# Tuning a minibinder against a Hymenobacter CBM-cenC domain-containing protein

Target sequence: MRFSTACRLLCFPAFGLLSACGGPGPTAPDAAVLMDNDFEHSAGWGGVAQPSLTTAKAHGGRVAVLASPEVPFSYTFARTLEELSPGKVPQQLELTGWVLRTAAGSTARLVVQVDASPTDETRVFYTALPVAEAVPKFGEWTAVKLPFTLPATAAGANRLKVYLWNDAGTSPTYLDDVALRRVGP

Starting binder, 92 residues: NEEEYRRRKAEVERLQAIILKLSPEEVERQLQEAKREFQKVDAEYKEIQKEVAGLSPEARHDKLQKIADKLLDAYVIYLMYQERYEEIKRQQ

Folding the sequences together gives this model.
């Protein structure tokens, strides 16, 4: 029983505090959490295959995503609404994440986009958070929130995407520890 | 998705294996060609960016996405040759 059995027993309430950093899987009774991505499972060969997946900066772990002049659109996390919320299309949602701006020219947008399906990019929904408006500081990871409401016509087959878009920025913007939550009943 | 990611990773690994077998002289030649192609596509991206500057953010996003895919492809190839070139120089 080496894997911190005593720690687990002693830290069940404190494990709740540790869970605030990343939510435990099967006991995540918070059905409101639909997606949680720390990018740590992403594979790469020195970063060149996926230059937006970087080890140069990270909030919680070793890997984050970036958008930059050279890589204007970051690696995209994508799931259908049915995959995110089986049997119930979500309507009111909140995206959270941690953003690092390196300079005033770090002007990426945090984008939530919904397409008709994985094979049909007809736009169902689009919203974005201009990170410069939400994060005035440089060199410091800052928590951001992007609440949004999907249209009533949203369907389980629709595919939700999350990514950074470097909107005319001259410096990189980093994103890590992204989560998507249902808000409300 | 995972399948697209796996396919992309396999393609990149195949290209790296080819690059690994090139002579140092050919790597340097290919690096310069890849750099020129990246710079060309980057200029095309910036030109389109200026053309669409007056549009809404969503419209700019949509008009830039296709050229951004091309830019990423060119950048990845450039980075692969740059990494190999530097590796060769460290061994000399």
């Amino acid at each position: 029983m080496r894997f911190s059995t005593a720690c687990r027993l002693l830290c069940f309430p404190a494990f709740g505090l540790l869970s605030a950093c990343g939510g435990p899987g099967p006991t995540a009774p918070d059905a409101a959490v639909l997606m949680d991505n720390d990018f740590e499972h992403s594979a790469g060969w020195g970063g060149v295959a996926q230059p937006s997946l970087t080890t140069a900066k990270a909030h919680g772990g070793r890997v984050a995503v970036l958008a930059s002049p050279e890589v204007p659109f970051s690696y995209t996390f994508a799931r259908t609404l049915e995959e995110l919320s089986p049997g119930k299309v979500p309507q009111q949602l909140e995206l959270t994440g941690w953003v690092l701006r390196t300079a005033a020219g770090s002007t990426a947008r945090l984008v939530v986009q919904v397409d008709a399906s994985p094979t049909d990019e007809t736009r169902v929904f689009y919203t974005a958070l201009p990170v410069a408006e939400a994060v005035p500081k440089f060199g410091e990871w800052t928590a951001v929130k992007l609440p949004f409401t999907l249209p009533a016509t949203a369907a389980g087959a629709n595919r939700l995407k999350v990514y950074l878009w470097n909107d005319a920025g001259t410096s990189p913007t980093y994103l890590d520890d992204v989560a998507l939550r249902r808000v409300g009943p | 998705n995972e399948e697209e990611y796996r396919r992309r990773k396999a393609e990149v690994e195949r290209l790296q294996a080819i690059i690994l077998k090139l002579s140092p002289e050919e790597v340097e030649r290919q690096l310069q060609e890849a750099k020129r192609e990246f710079q060309k596509v980057d200029a095309e991206y910036k030109e389109i960016q200026k053309e669409v500057a007056g549009l809404s953010p969503e419209a700019r996003h949509d008009k830039l996405q296709k050229i951004a895919d091309k830019l990423l492809d060119a950048y990845v190839i450039y980075l692969m040759y740059q990494e190999r070139y530097e590796e060769i120089k460290r061994q000399q």

The binder's third helix runs from the target's loops around Val48, Pro51 and Phe73 to strands bearing Tyr126, Tyr163 and Trp165, bordered by Arg109 and Arg123. All structures and binding effects here are computed predictions, not laboratory observations.

Each candidate mutates the template, the best binder so far, and only an improvement is carried forward.

## The aromatic patch and neighbouring loops

Problem: Binder Glu13 has no steady target contact, and Gln65 grazes target Phe73. How would binding shift with E13A and Q65K?

Solution: It would likely weaken. Lys65 settles against Phe73 and the binder repositions, but neither mutation can be blamed alone.

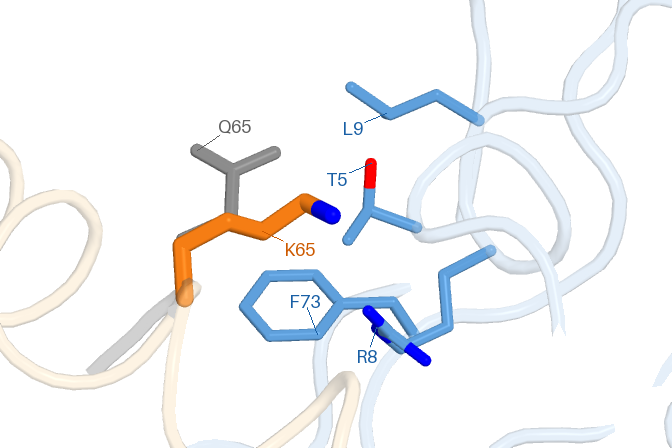
Q65K near target Phe73, with the old side chain gray, the new one orange and target residues blue. In every panel, a dashed line is a polar contact in that particular model; the description keeps to bonds found in a majority of the models.

Problem: Binder His61, in helix 3, nestles among target Phe73, Tyr126, Tyr163 and Trp165, hydrogen-bonding to Tyr163. If H61W were made, would binding suffer?

Solution: Yes, predicted binding suffers badly. No reliable binding arrangement emerges, perhaps because tryptophan is too bulky for this aromatic pocket.

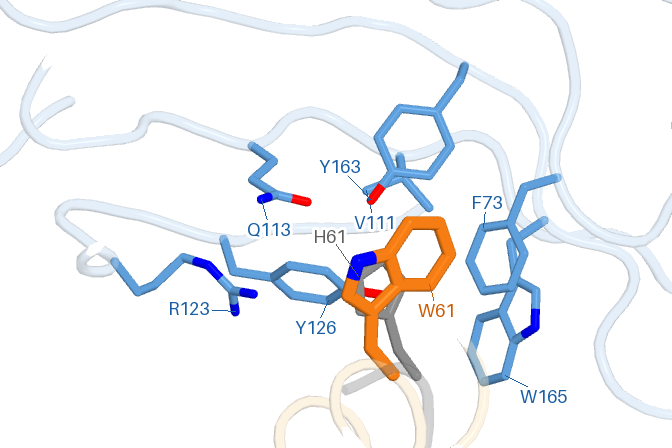
H61W, overlaid on the template's pose, among target Phe73, Tyr126, Tyr163 and Trp165.

Problem: Binder Gln49, in helix 2, rests against target Ala168. Does Q49M make a better binder?

Solution: No, it is predicted to make a far worse one. Met49 still meets Ala168, and binder Glu83 gains contact with target Val48, so the contacts leave the drop unexplained.

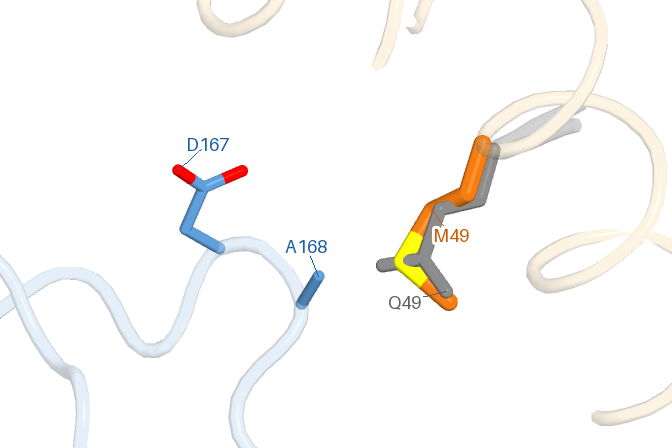
Q49M beside target Asp167 and Ala168.

Problem: Binder Tyr45, in helix 2, touches target Pro72, and Met80, in helix 3, touches target Val48. Are Y45F and M80K tolerated without loss of affinity?

Solution: No, modelled affinity falls, although both contacts persist. Losing the hydroxyl or placing a charge beside a nonpolar valine could be responsible.

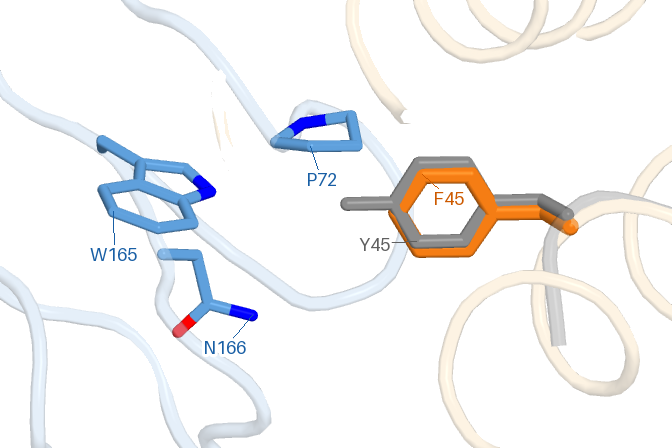
Y45F near target Pro72, Trp165 and Asn166.

Problem: Binder Gln65 skims target Phe73, while Met80 lies against target Val48. With Q65K and M80T, is binding increased, decreased or unchanged?

Solution: Increased, by prediction, and this candidate becomes the template. The pose shifts as Lys65 leans on Phe73 and Thr80 only brushes Val48. Binder Glu83 reaches Val48, while binder Val76 eases off target Pro51. The smaller threonine may let the helix reseat, though its effect is not isolated.

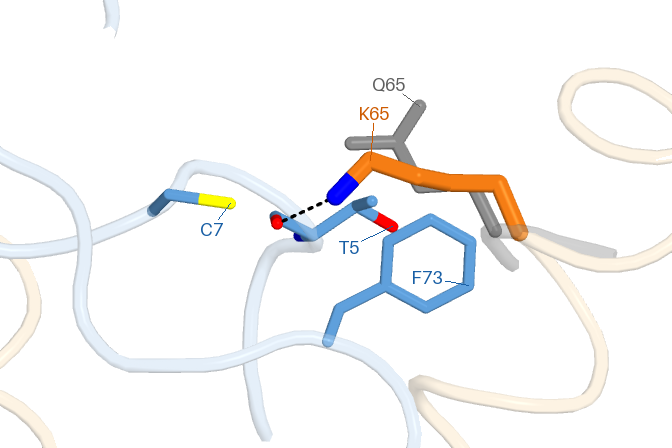
Q65K with target Thr5, Cys7 and Phe73.

## The first helix and amino terminus

Problem: Binder Arg8 contacts target Ala49, while Glu11 has no lasting partner on the target. How would binding shift with R8K and E11R?

Solution: It would likely weaken. Lys8 hardly reaches Ala49, and Arg11 stays unengaged. The looser contact may matter, even though binder Ala68 and Val76 gain packing with target Pro72 and Pro51, respectively.

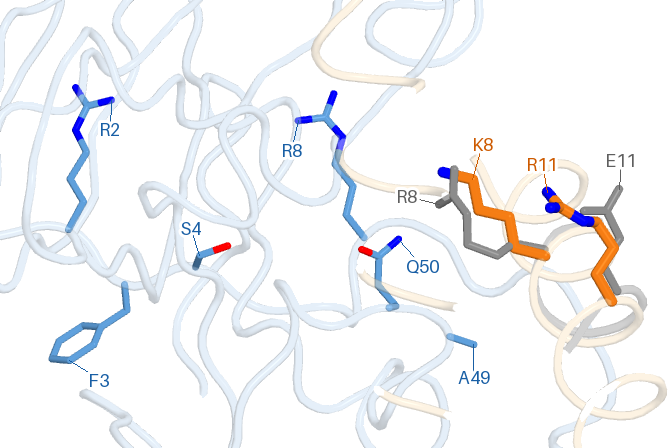
R8K and E11R near target Ala49 and Gln50.

Problem: Binder Asn1 lightly touches target Tyr75, Thr76, Ala78 and Arg159, and Asp69, in helix 3, makes no stable contact. If N1Y and D69V were made, would binding suffer?

Solution: Yes, computed binding suffers greatly. Tyr1 lies against Thr76, and Val69 remains free. Binder Lys65 gains a salt bridge to target Glu121, and binder Val76 meets target Val48 and Pro51. These gains do not account for the loss.

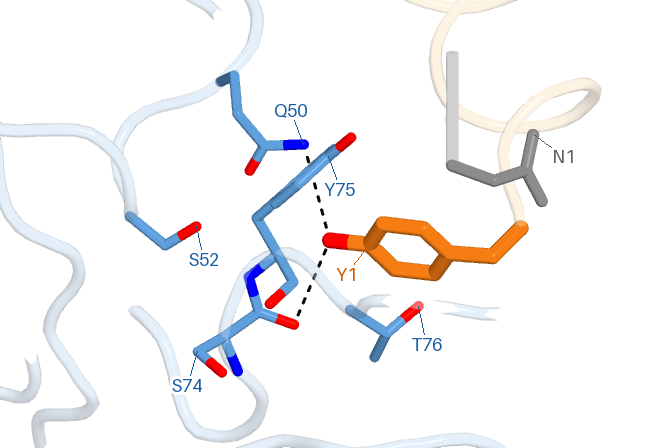
N1Y near target Tyr75 and Thr76, with the old binder overlaid on the new pose.

Problem: Binder Glu4 has no persistent target contact. Does E4D make a better binder?

Solution: No, it is predicted to be about the same, and the template stays. Asp4 is equally unengaged, so shortening this acid probably matters little.

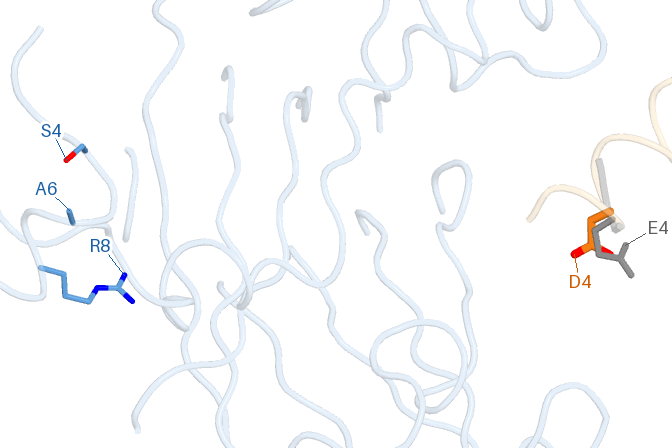
E4D with target Ser4, Ala6 and Arg8.

## The edges of the site

Problem: Binder Pro57, at the start of helix 3, rests on target Arg109. Is P57D tolerated without loss of affinity?

Solution: Yes, and predicted affinity even improves, so Asp57 joins the template. It keeps the packing and adds a salt bridge to Arg109, while binder Leu64 gains contact with target Phe73. Pairing opposite charges is the likely benefit, especially as binder Arg60 also lies near Arg109.

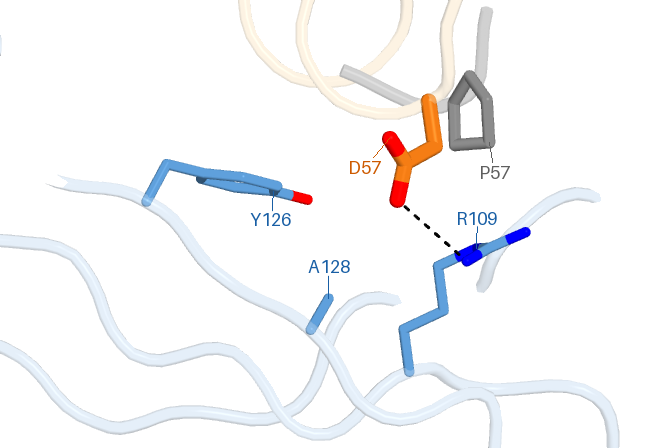
P57D beside target Arg109, Tyr126 and Ala128.

Problem: Binder Asn1 grazes target Thr76 and its neighbours, while Tyr78, in helix 3, has no steady contact. With N1S and Y78K, is binding increased, decreased or unchanged?

Solution: Increased in the model, and both mutations enter the template. Ser1 forms a backbone-to-backbone hydrogen bond with Thr76, while Lys78 stays off the target. A small first residue may let the chains approach, but Y78K could also contribute.

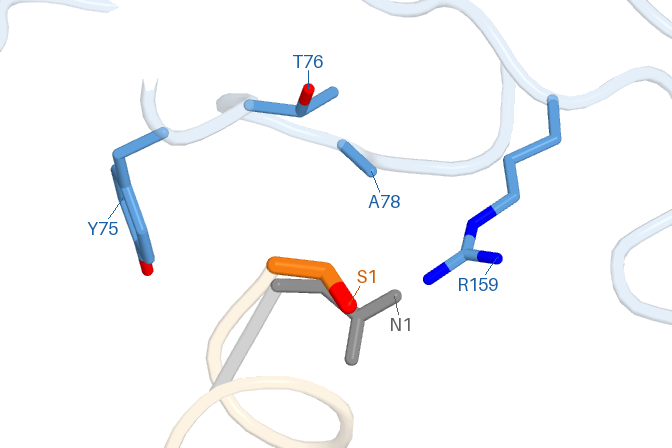
N1S near target Tyr75, Thr76, Ala78 and Arg159.

## Along the third helix

Problem: Binder His61 hydrogen-bonds to target Tyr163 in the aromatic pocket, and Val76 skims target Val48, Ala49 and Pro51. How would binding shift with H61M and V76I?

Solution: It would likely weaken. Met61 keeps the aromatic packing without the hydrogen bond, while Ile76 sits more snugly on the loop. Despite gains elsewhere, binder Ser1 and Glu2 lose their backbone bonds to target Thr76 and Tyr75. The missing hydrogen bonds plausibly outweigh the added packing.

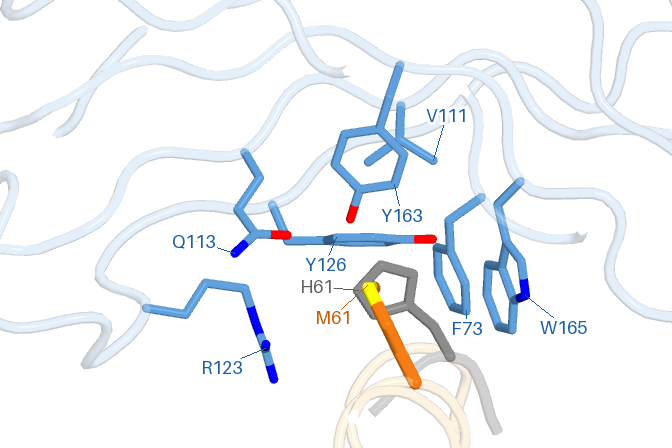
H61M among target Phe73, Tyr126, Tyr163 and Trp165.

Problem: Binder Glu58 forms a salt bridge with target Arg123 and touches target Tyr126, while Val76 brushes the target's Val48 loop. If E58D and V76Q were made, would binding suffer?

Solution: Yes, binding is expected to suffer. Asp58 keeps both partners, and Gln76 hydrogen-bonds to the backbone of target Val48 and Ala49. However, binder Asp57 now lies near target Asp167, and binder Tyr5 and Lys65 lose contacts. Charge repulsion and these indirect losses may explain the decline.

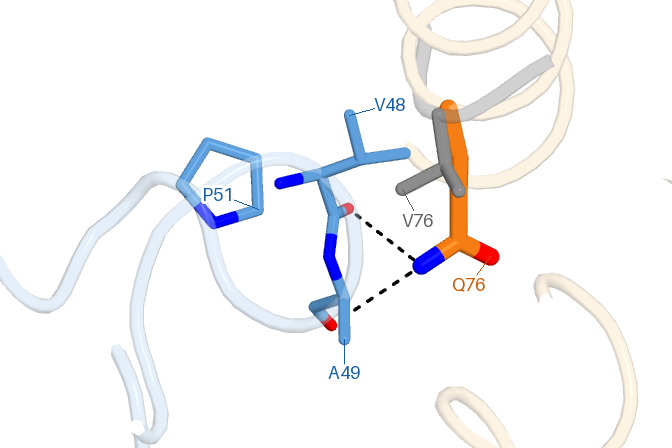
V76Q beside target Val48, Ala49 and Pro51.

Problem: Binder Arg8 now only grazes target Ala49, while Glu58 pairs with target Arg123. Do R8W and E58Y make a better binder?

Solution: No, a much worse one, by prediction. Trp8 scarcely reaches Ala49, and Tyr58 lies against target Arg123 and Tyr126 without a salt bridge. Losing that charge pair is a plausible cause, though R8W is not excluded and binder Tyr5, Leu64 and Lys65 also lose contacts.

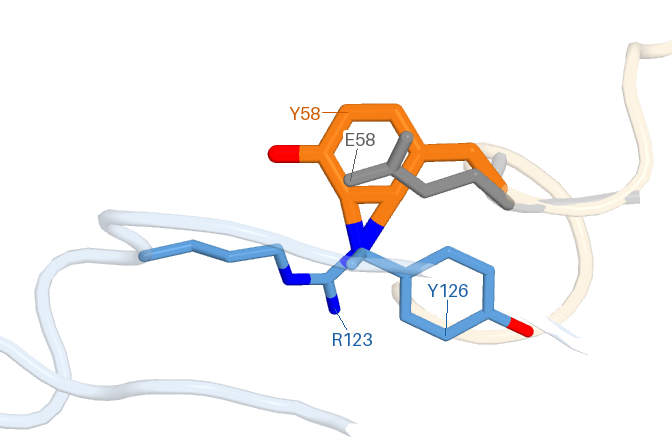
E58Y beside target Arg123 and Tyr126.

## Around the target's Trp45 and Phe73

Problem: Binder Tyr5 touches target Trp45 and Gln50 and hydrogen-bonds to the Trp45 backbone, while Asp57 pairs with target Arg109. Are Y5E and D57A tolerated without loss of affinity?

Solution: No, predicted affinity drops. Glu5 meets target Tyr75 instead, and Ala57 touches Arg109 with no salt bridge. The backbone bonds of binder Ser1 and Glu2 also vanish. Either mutation could be costly, since each removes a polar interaction.

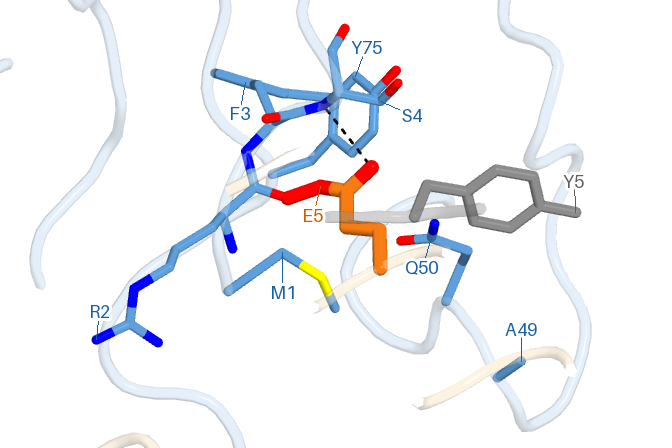
Y5E near target Ala49, Gln50 and Tyr75.

Problem: Binder Lys65 lies across target Phe73 and Tyr163, and Thr80 brushes target Val48. With K65Q and T80S, is binding increased, decreased or unchanged?

Solution: Essentially unchanged in the model, so the template stays. Gln65 retains Phe73 and hydrogen-bonds to target Gln113 and Tyr163, while Ser80 still skims Val48. The new bonds may compensate for lysine's packing.

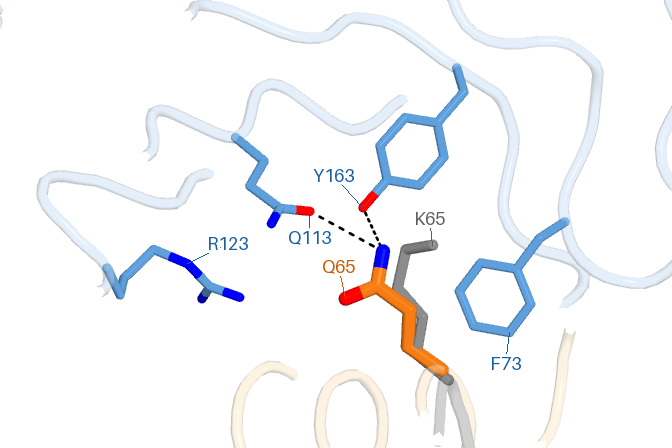
K65Q among target Phe73, Gln113 and Tyr163.

Problem: Binder Glu2 rests on target Trp45 and makes a backbone hydrogen bond to target Tyr75. How would binding shift with E2A?

Solution: It would probably not shift, and the template keeps Glu2. Ala2 preserves both interactions, suggesting that neither needs the acidic group.

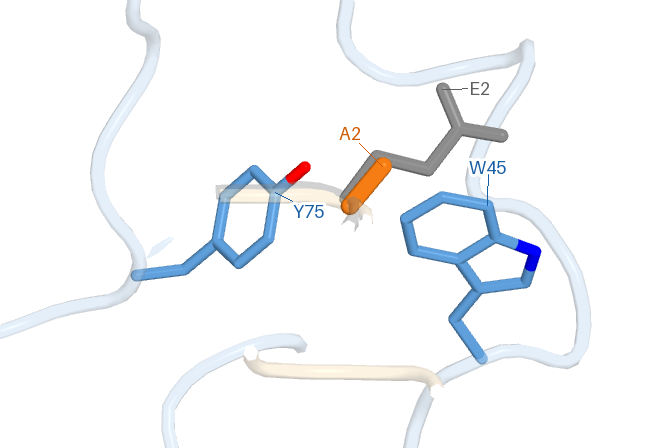
E2A beside target Trp45 and Tyr75.

Problem: Binder Lys65 contacts target Phe73 and Tyr163, and Leu79, further along helix 3, contacts target Val48 and Pro51. If K65V and L79F were made, would binding suffer?

Solution: Yes, predicted binding suffers severely. Val65 keeps only Phe73, and Phe79 only Val48, while binder Glu2 and Leu64 also lose contacts. Valine may be too short and too poor a helix former, or phenylalanine may fit the loop badly.

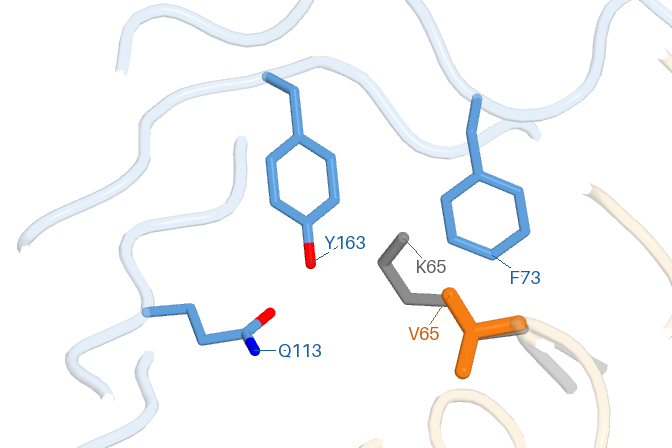
K65V near target Phe73, Gln113 and Tyr163.

## The whole interface

The best design carries N1S, P57D, Q65K, Y78K and M80T. It is predicted to bind far better than the starting binder, with a confidently modelled interface.

Final sequence: SEEEYRRRKAEVERLQAIILKLSPEEVERQLQEAKREFQKVDAEYKEIQKEVAGLSDEARHDKLKKIADKLLDAYVIKLTYQERYEEIKRQQ

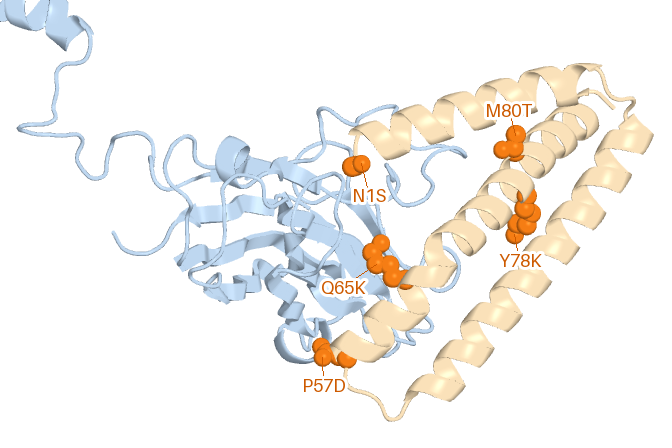
The final complex, with the target pale blue, the binder pale orange and side chains that differ from the start as orange spheres.

The predictions favor an interface carried by helix 3, with histidine at binder position 61 packing and hydrogen-bonding in the aromatic pocket. Binder Asp57 and Glu58 complement target Arg109 and Arg123. Position 65 appears to suit a long side chain, lysine or glutamine, that reaches target Phe73 and Tyr163. Binder Leu71, Leu72, Tyr75 and Leu79 cover the target's loops, with a small polar residue at 80. At the margins, the favored binder keeps Ser1, Tyr5, Tyr45 and Gln49.

The predictions argue most clearly against tryptophan at 61 and methionine at 49. Less certainly, because the mutations come in pairs, they discourage removing the acids at 57 and 58, replacing Tyr5, or introducing Val65 or Phe79. Extra contacts alone are a poor guide to predicted affinity.